User: The target is a cytochrome b5 heme-binding domain-containing protein from leotiomyceta, possibly just one domain of it.

Target sequence: MSLIRMMIGVDGGKCYVAIKGKVYDVTGNKAYQPGGSYHVFAGKDASRALGKTSTKPEDVQADWSDLDDKEKGVLEDWVTFFSKRYNIVGVVEGATNLG

Starting antibody Fv: VH: QVQLVESGGGLIQPGGSLRLSCAASGFTFSSYFMSWVRQAPGKGLEWVSVISPLGLSDYADSVKGRFTISRDNSKNTLYLQMNSLRAEDTAVYYCARILRRATVGGYWGQGTLVTVSS VL: QSALTQPPSASGSPGQSVTISCTGTSSDVGGLKYVSWYQQHPGKAPKLMIYEVSKRLSGVPDRFSGSKSGNTASLTVSGLQAEDEADYYCSSFVKNSKTDVFGGGTKLTVL

How does this design sit on the target?

Advisor: All structures and binding effects here come from computation, not experiment. Numbering is sequential along each chain.

Heavy-chain Phe33 and CDR-H2 residues Ser52, Pro53, Leu54 and Leu56 surround target Trp78, with Leu54 also reaching target Tyr38 and Phe41. Heavy-chain Asp58 forms a salt bridge with target Arg85, and Arg101 with target Glu76. Light-chain Tyr34, Phe93 and Asp100 gather around target Lys84.

User: What happens with heavy-chain Val50 to Thr and Leu99 to Val?

Advisor: Val50 grazes target Phe81 and Arg85, and Leu99 grazes target Asp77. Predicted affinity is about the same, so the starting design stays. Thr50 has no stable contact and Val99 remains marginal, suggesting little is at stake in these swaps.

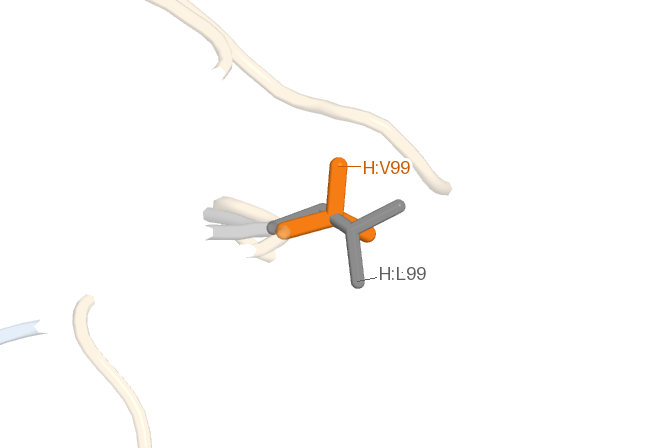
Heavy-chain Leu99 to Val, with no target residue near enough to draw; close-ups show old side chains gray, new ones orange and target residues blue. The close-ups each come from a single predicted structure, whose polar contacts are dashed; the text follows the consensus of the predictions, so the two can differ.

User: And heavy-chain Ala102 to Ser?

Advisor: Ala102, in CDR-H3, lightly brushes target Thr80 and Lys84. The predicted effect is neutral, and the mutation is not kept. Serine brushes the same residues, though elsewhere light-chain Lys95 gains a hydrogen bond to target Asn87.

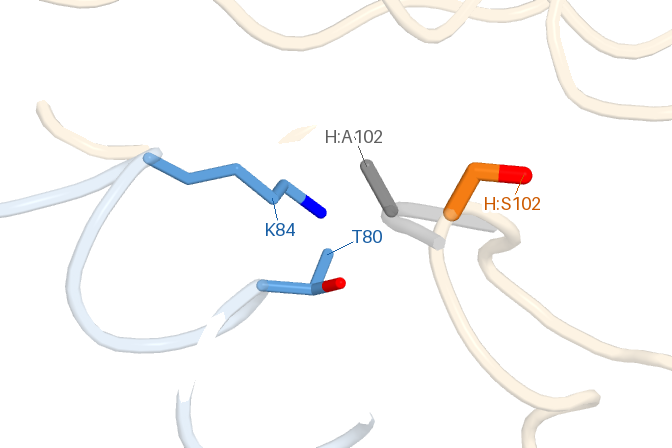
Heavy-chain Ala102 to Ser, with target Thr80 and Lys84.

User: What about heavy-chain Phe33 to Tyr with Arg100 to Phe?

Advisor: Phe33 lies against target Asp77, Trp78 and Phe81, while Arg100 makes a backbone hydrogen bond to target Asp77. Predicted binding is far weaker, and the mutant cannot be placed reliably. A hydroxyl may crowd the aromatic cluster, or losing a positive charge near Asp77 may hurt; the two cannot be separated.

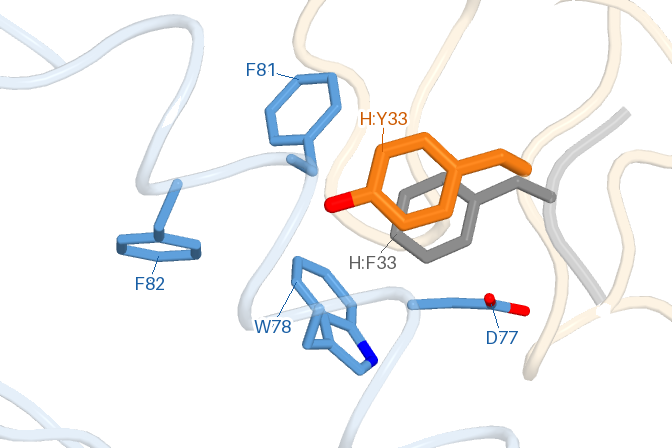
Heavy-chain Phe33 to Tyr, with target Asp77, Trp78, Phe81 and Phe82.

User: How does heavy-chain Arg101 to Ile fare?

Advisor: Arg101 pairs with target Glu76. Predicted affinity hardly moves, so arginine stays. Isoleucine only skims target Asp77, while light-chain Lys98 picks up target Arg85 and heavy-chain Leu54 loses target Thr55. The salt bridge seems dispensable.

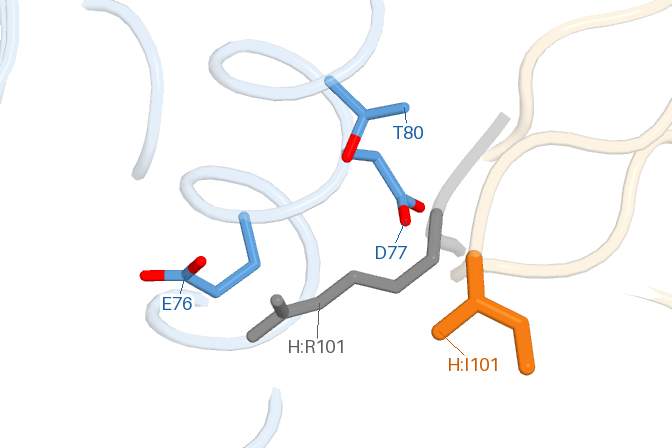
Heavy-chain Arg101 to Ile, with target Glu76, Asp77 and Thr80.

User: And heavy-chain Leu54 to Met with Arg100 to Lys?

Advisor: Leu54 nestles among target Tyr38, Phe41, Thr53, Thr55 and Trp78; its backbone bonds to Tyr38, as Arg100's does to target Asp77. The pair is predicted to destabilize the complex. Both backbone bonds survive, but Met54 trades target Thr55 for Ser54. Branched leucine may fit this pocket better, although Lys100 could also be responsible.

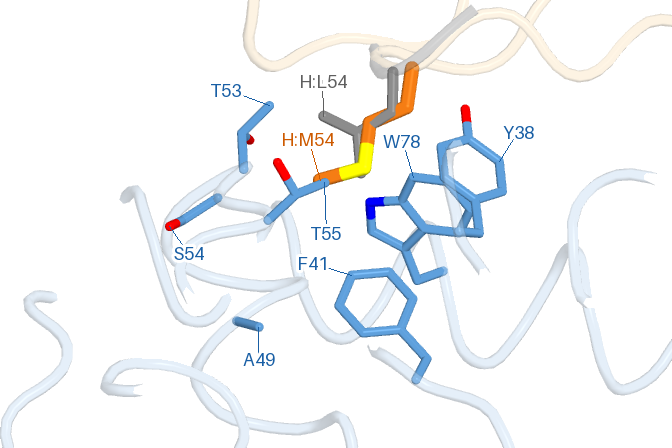
Heavy-chain Leu54 to Met, with target residues including Tyr38, Phe41, Ser54, Thr55 and Trp78.

User: What about heavy-chain Leu54 to Tyr with light-chain Phe93 to Trp?

Advisor: Leu54 fills that same pocket, and Phe93 rests on target Lys84 and Arg85. This is a predicted loss. Tyr54 hydrogen-bonds to the backbone of target Ser54 but leaves target Thr55, and Trp93 loses target Arg85. Either larger ring may fit poorly.

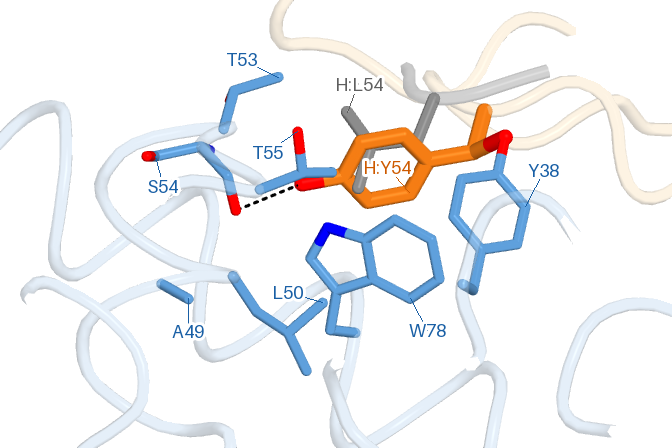
Heavy-chain Leu54 to Tyr, with target residues including Tyr38, Thr53, Ser54, Thr55 and Trp78.

User: And heavy-chain Arg101 to Gly?

Advisor: Arg101 holds the salt bridge to target Glu76. Predicted affinity is higher, making this the best design so far. Glycine only grazes target Thr80, so new contacts do not explain it. Since isoleucine makes no difference, shedding bulk may matter more than shedding charge, perhaps letting CDR-H3 settle.

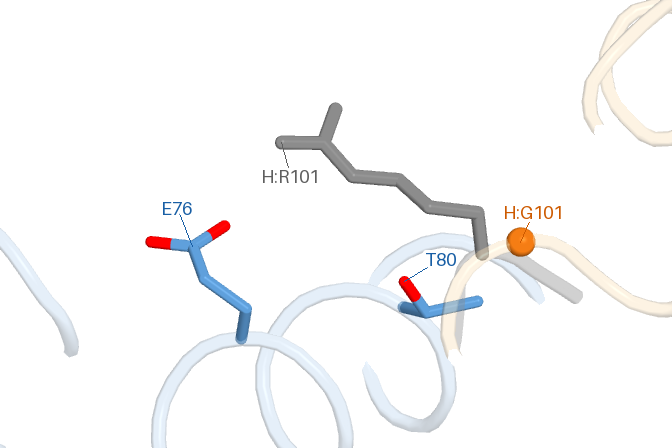
Heavy-chain Arg101 to Gly, with target Glu76 and Thr80.

User: What do heavy-chain Leu56 to Met and Leu99 to Tyr do?

Advisor: Leu56 now touches target Tyr38 and Phe81, with a backbone hydrogen bond to Tyr38, and Leu99 skims target Asp77. Predicted binding is stronger, and both mutations carry forward. Met56 keeps that bond and contacts target Tyr32, Tyr38 and Trp78, while Tyr99 stays peripheral. Flexible, sulfur-containing methionine plausibly suits these rings, but neither mutation is tested alone.

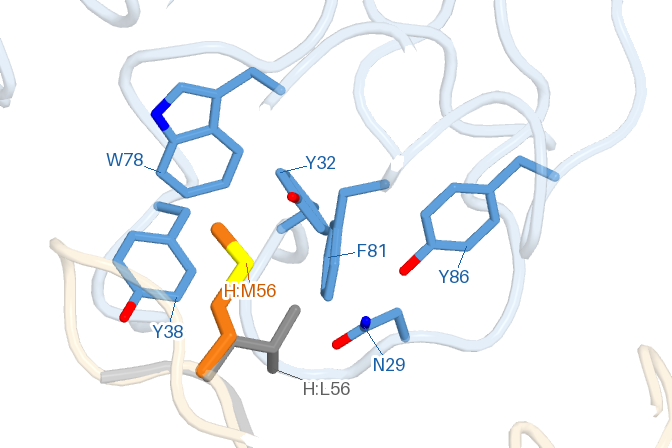
Heavy-chain Leu56 to Met, with target residues including Tyr32, Tyr38, Trp78 and Phe81.

User: And heavy-chain Ser31 to His with Thr103 to Gln?

Advisor: Ser31 sits against target Val74, and Thr103 just reaches target Lys84. Predicted affinity is essentially unchanged, so neither is adopted. His31 keeps its contact and Gln103 leans on the lysine, suggesting these edges tolerate extra size without rewarding it.

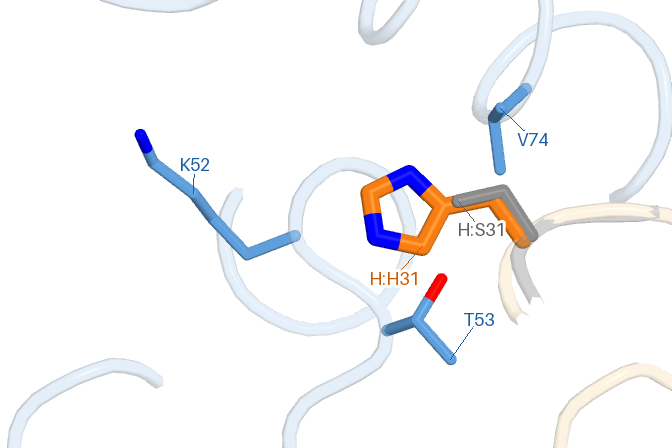
Heavy-chain Ser31 to His, with target Lys52, Thr53 and Val74.

User: What about light-chain Tyr34 to Phe and Lys98 to Tyr?

Advisor: Tyr34 covers target Thr80, Ser83 and Lys84; Lys98 brushes target Arg85 and Tyr86. The predicted effect is neutral, and neither is kept. Phe34 loses target Ser83, Tyr98 remains marginal, and heavy-chain Arg100 loses its bond to target Asp77. The ring at 34 probably matters more than its hydroxyl.

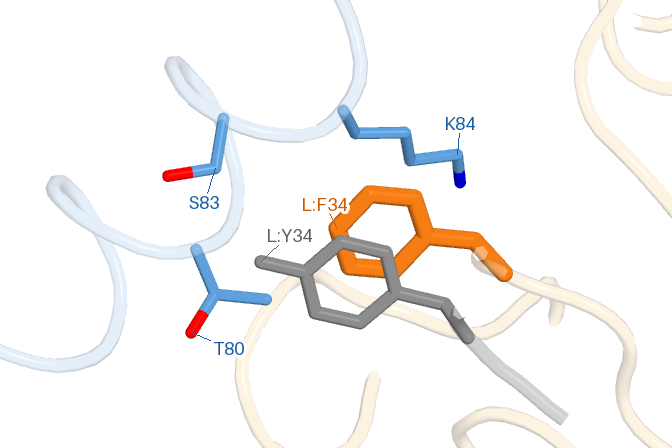
Light-chain Tyr34 to Phe, with target Thr80, Ser83 and Lys84.

User: And heavy-chain Ala102 to Ser with light-chain Leu57 to Pro?

Advisor: Ala102 grazes target Lys84, while Leu57, in CDR-L2, has no stable target contact. Together they give a predicted gain and become the best design so far. Ser102 brushes target Thr80 and Lys84, and Pro57 stays off the target. Light-chain Lys98 settles against target Arg85, while heavy-chain Arg100 loses its bond to target Asp77 and light-chain Tyr34 leaves target Ser83. Serine alone is neutral in the starting design, hinting at an indirect role for proline, but the contacts give no clear explanation.

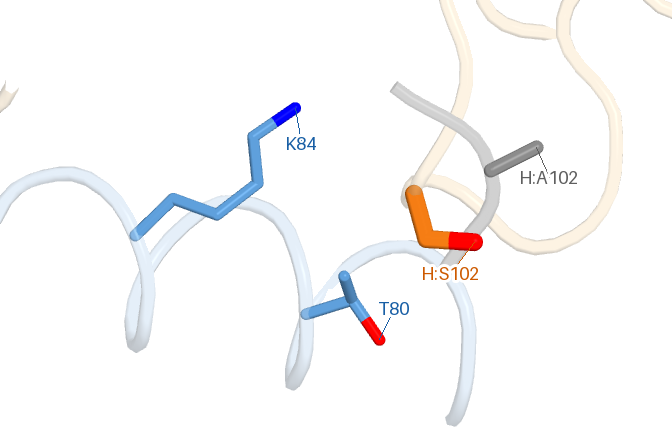
Heavy-chain Ala102 to Ser, with target Thr80 and Lys84.

User: How about heavy-chain Ser52 to Asp with light-chain Lys98 to Glu?

Advisor: Ser52 touches target Trp78, and Lys98 target Arg85. Predicted binding holds level, so the pair is dropped. Asp52 keeps Trp78 and hydrogen-bonds to target Tyr38, but Glu98 disengages and heavy-chain Met56 loses target Trp78 and Phe81. These shifts, and others at the edges, may cancel.

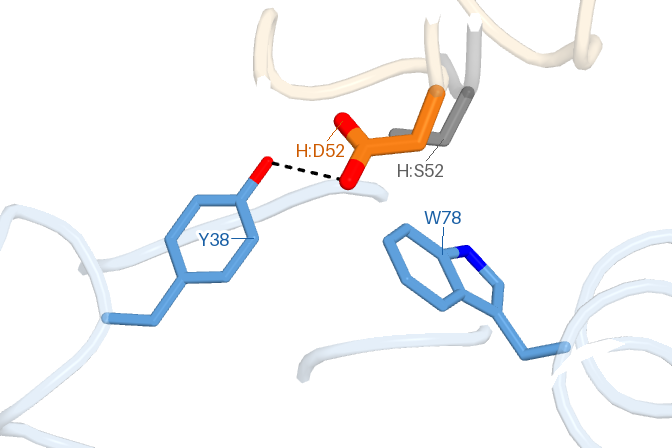
Heavy-chain Ser52 to Asp, with target Tyr38 and Trp78.

User: And heavy-chain Gly101 to Ser with Ser102 to Ala?

Advisor: Gly101 now makes a backbone hydrogen bond to target Lys84, and Ser102 skims target Thr80 and Lys84. Predicted affinity is about the same, and neither is kept. Ser101 rests on Thr80 instead, Ala102 grazes Lys84, and light-chain Asp100 loses its salt bridge to that lysine. Small residues seem broadly acceptable here.

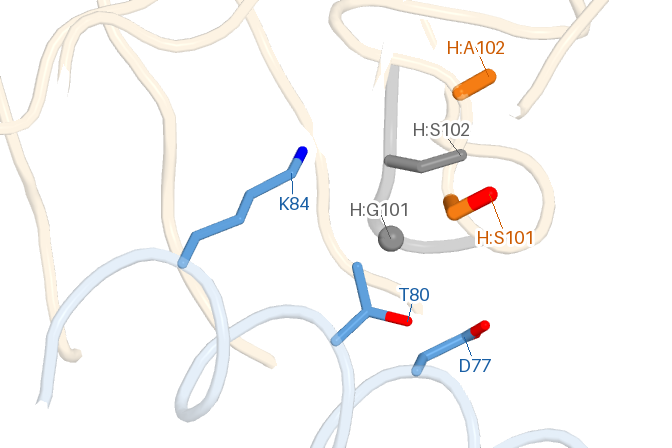
Heavy-chain Gly101 to Ser and Ser102 to Ala, with target Asp77, Thr80 and Lys84.

User: What does light-chain Lys98 to Glu do alone?

Advisor: Lys98 lies along target Arg85. The predicted effect is negative. Despite its complementary charge, glutamate makes no lasting contact, so the lost packing may be the cost. Heavy-chain Thr103 gains a backbone bond to target Lys84 without rescuing it. By comparison, heavy-chain Asp52 appears to offset this loss in the earlier pair.

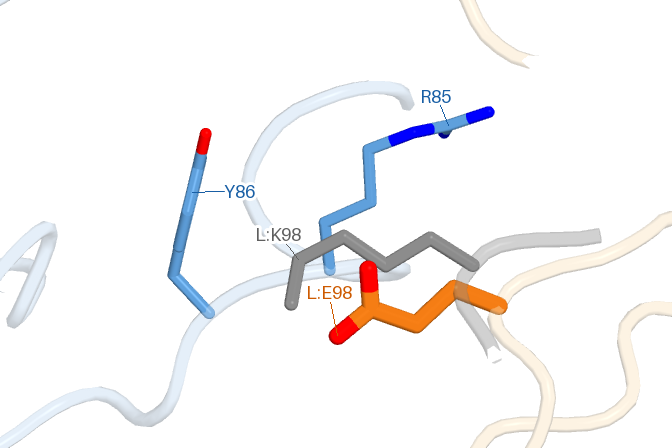
Light-chain Lys98 to Glu, with target Arg85 and Tyr86.

User: And heavy-chain Asp58 to Trp with light-chain Tyr34 to Thr?

Advisor: Asp58 forms a salt bridge with target Arg85, and Tyr34 covers target Thr80 and Lys84. Predicted affinity is lower. Trp58 lies against target Phe81 and Arg85, Thr34 keeps only Lys84, and light-chain Asp100 loses its bridge to that lysine. The lost charge pairing or the lost ring could be responsible.

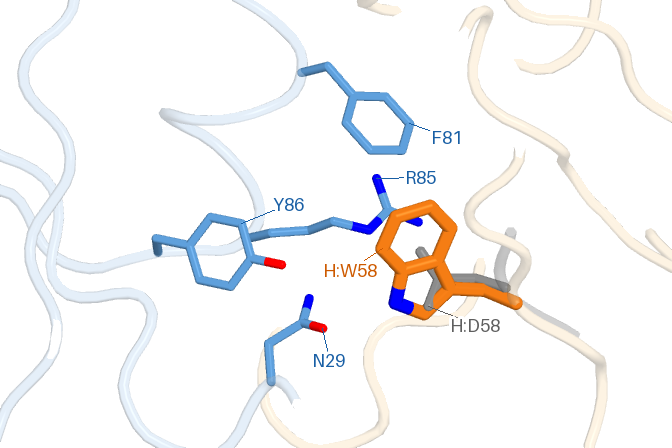
Heavy-chain Asp58 to Trp, with target Asn29, Phe81, Arg85 and Tyr86.

User: What about heavy-chain Asp58 to Glu?

Advisor: Asp58 is paired with target Arg85. The mutation is predicted to destabilize the complex. Glutamate keeps the charge yet hardly reaches the arginine, suggesting that the bridge depends on aspartate's shorter geometry.

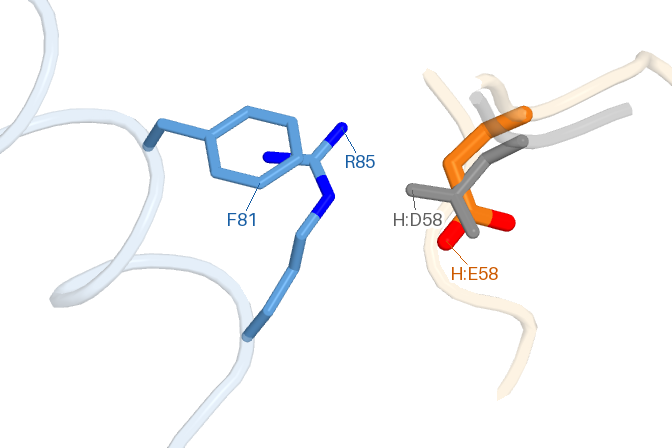
Heavy-chain Asp58 to Glu, with target Phe81 and Arg85.

User: And heavy-chain Gly106 to Ala?

Advisor: Gly106, in CDR-H3, has no stable target contact. Predicted binding is weaker. Alanine makes none either; elsewhere, heavy-chain Arg100 and Thr103 gain backbone bonds to the target while light-chain Lys98 leaves target Arg85. The contacts do not settle the cause, though the loop may need glycine's backbone freedom.

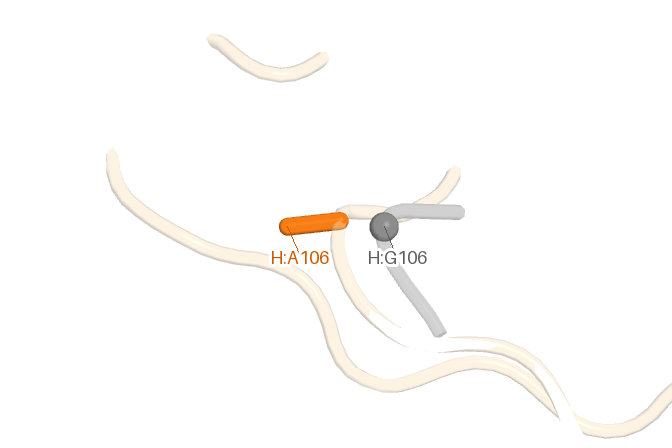
Heavy-chain Gly106 to Ala, with no target residue near enough to draw.

User: What about heavy-chain Pro53 to Leu with light-chain Lys95 to Pro?

Advisor: Pro53 sits against target Trp78, while Lys95 touches target Lys84 and hydrogen-bonds to target Asn87. The result is a large predicted loss. Leu53 shifts to target Thr53 and Val74, Pro95 disengages, and light-chain Phe93 and Lys98 both lose target Arg85. Removing one proline and adding another may distort both loops, so the blame cannot be divided.

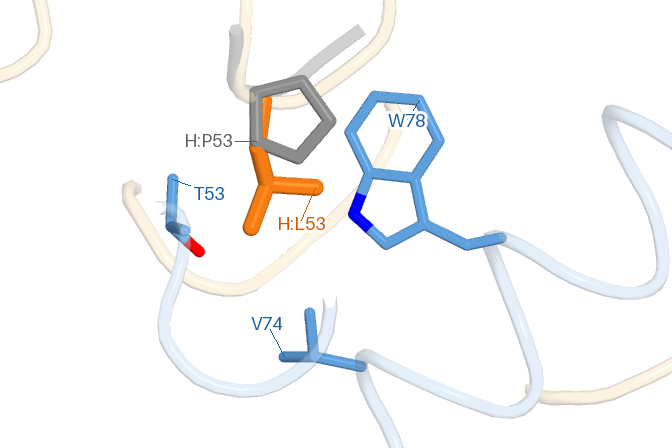
Heavy-chain Pro53 to Leu, with target Thr53, Val74 and Trp78.

User: Which design is best overall?

Advisor: It carries heavy-chain Leu56 to Met, Leu99 to Tyr, Arg101 to Gly and Ala102 to Ser, plus light-chain Leu57 to Pro. Its predicted affinity is far higher than the start's, and its interface is modelled with confidence.

Final sequence: VH: QVQLVESGGGLIQPGGSLRLSCAASGFTFSSYFMSWVRQAPGKGLEWVSVISPLGMSDYADSVKGRFTISRDNSKNTLYLQMNSLRAEDTAVYYCARIYRGSTVGGYWGQGTLVTVSS VL: QSALTQPPSASGSPGQSVTISCTGTSSDVGGLKYVSWYQQHPGKAPKLMIYEVSKRPSGVPDRFSGSKSGNTASLTVSGLQAEDEADYYCSSFVKNSKTDVFGGGTKLTVL

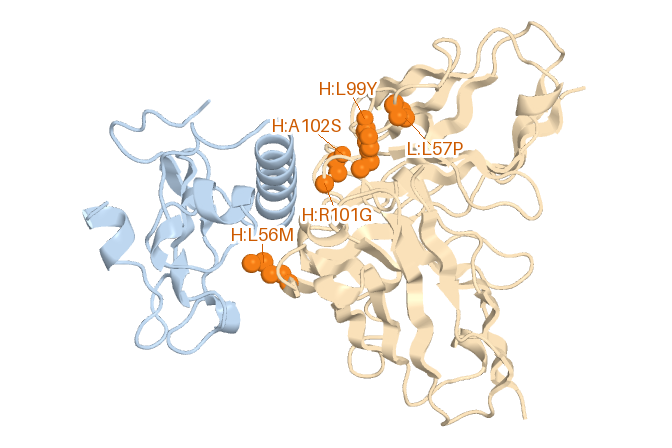
The final complex, with the target pale blue, the binder pale orange and side chains that differ from the start as orange spheres.

User: So what does this target want from a binder?

Advisor: The predictions favor close hydrophobic packing on target Tyr32, Tyr38, Phe41, Trp78 and Phe81, supplied by heavy-chain Phe33, Pro53, Leu54 and Met56, with backbone hydrogen bonds to Tyr38. Around target Lys84 and Arg85, they favor short acids at heavy-chain 58 and light-chain 100, aromatic rings at light-chain 34 and 93, and lysines at light-chain 95 and 98. In CDR-H3, they favor a small residue at heavy-chain 101 and glycine at 106; a salt bridge to target Glu76 appears unnecessary.

The clearest things to avoid are glutamate at heavy-chain 58, glutamate alone at light-chain 98, and alanine at heavy-chain 106. Replacing heavy-chain Phe33, Pro53, Leu54 or Arg100, or light-chain Phe93 or Lys95, also looks risky, though those predicted losses all come from paired mutations.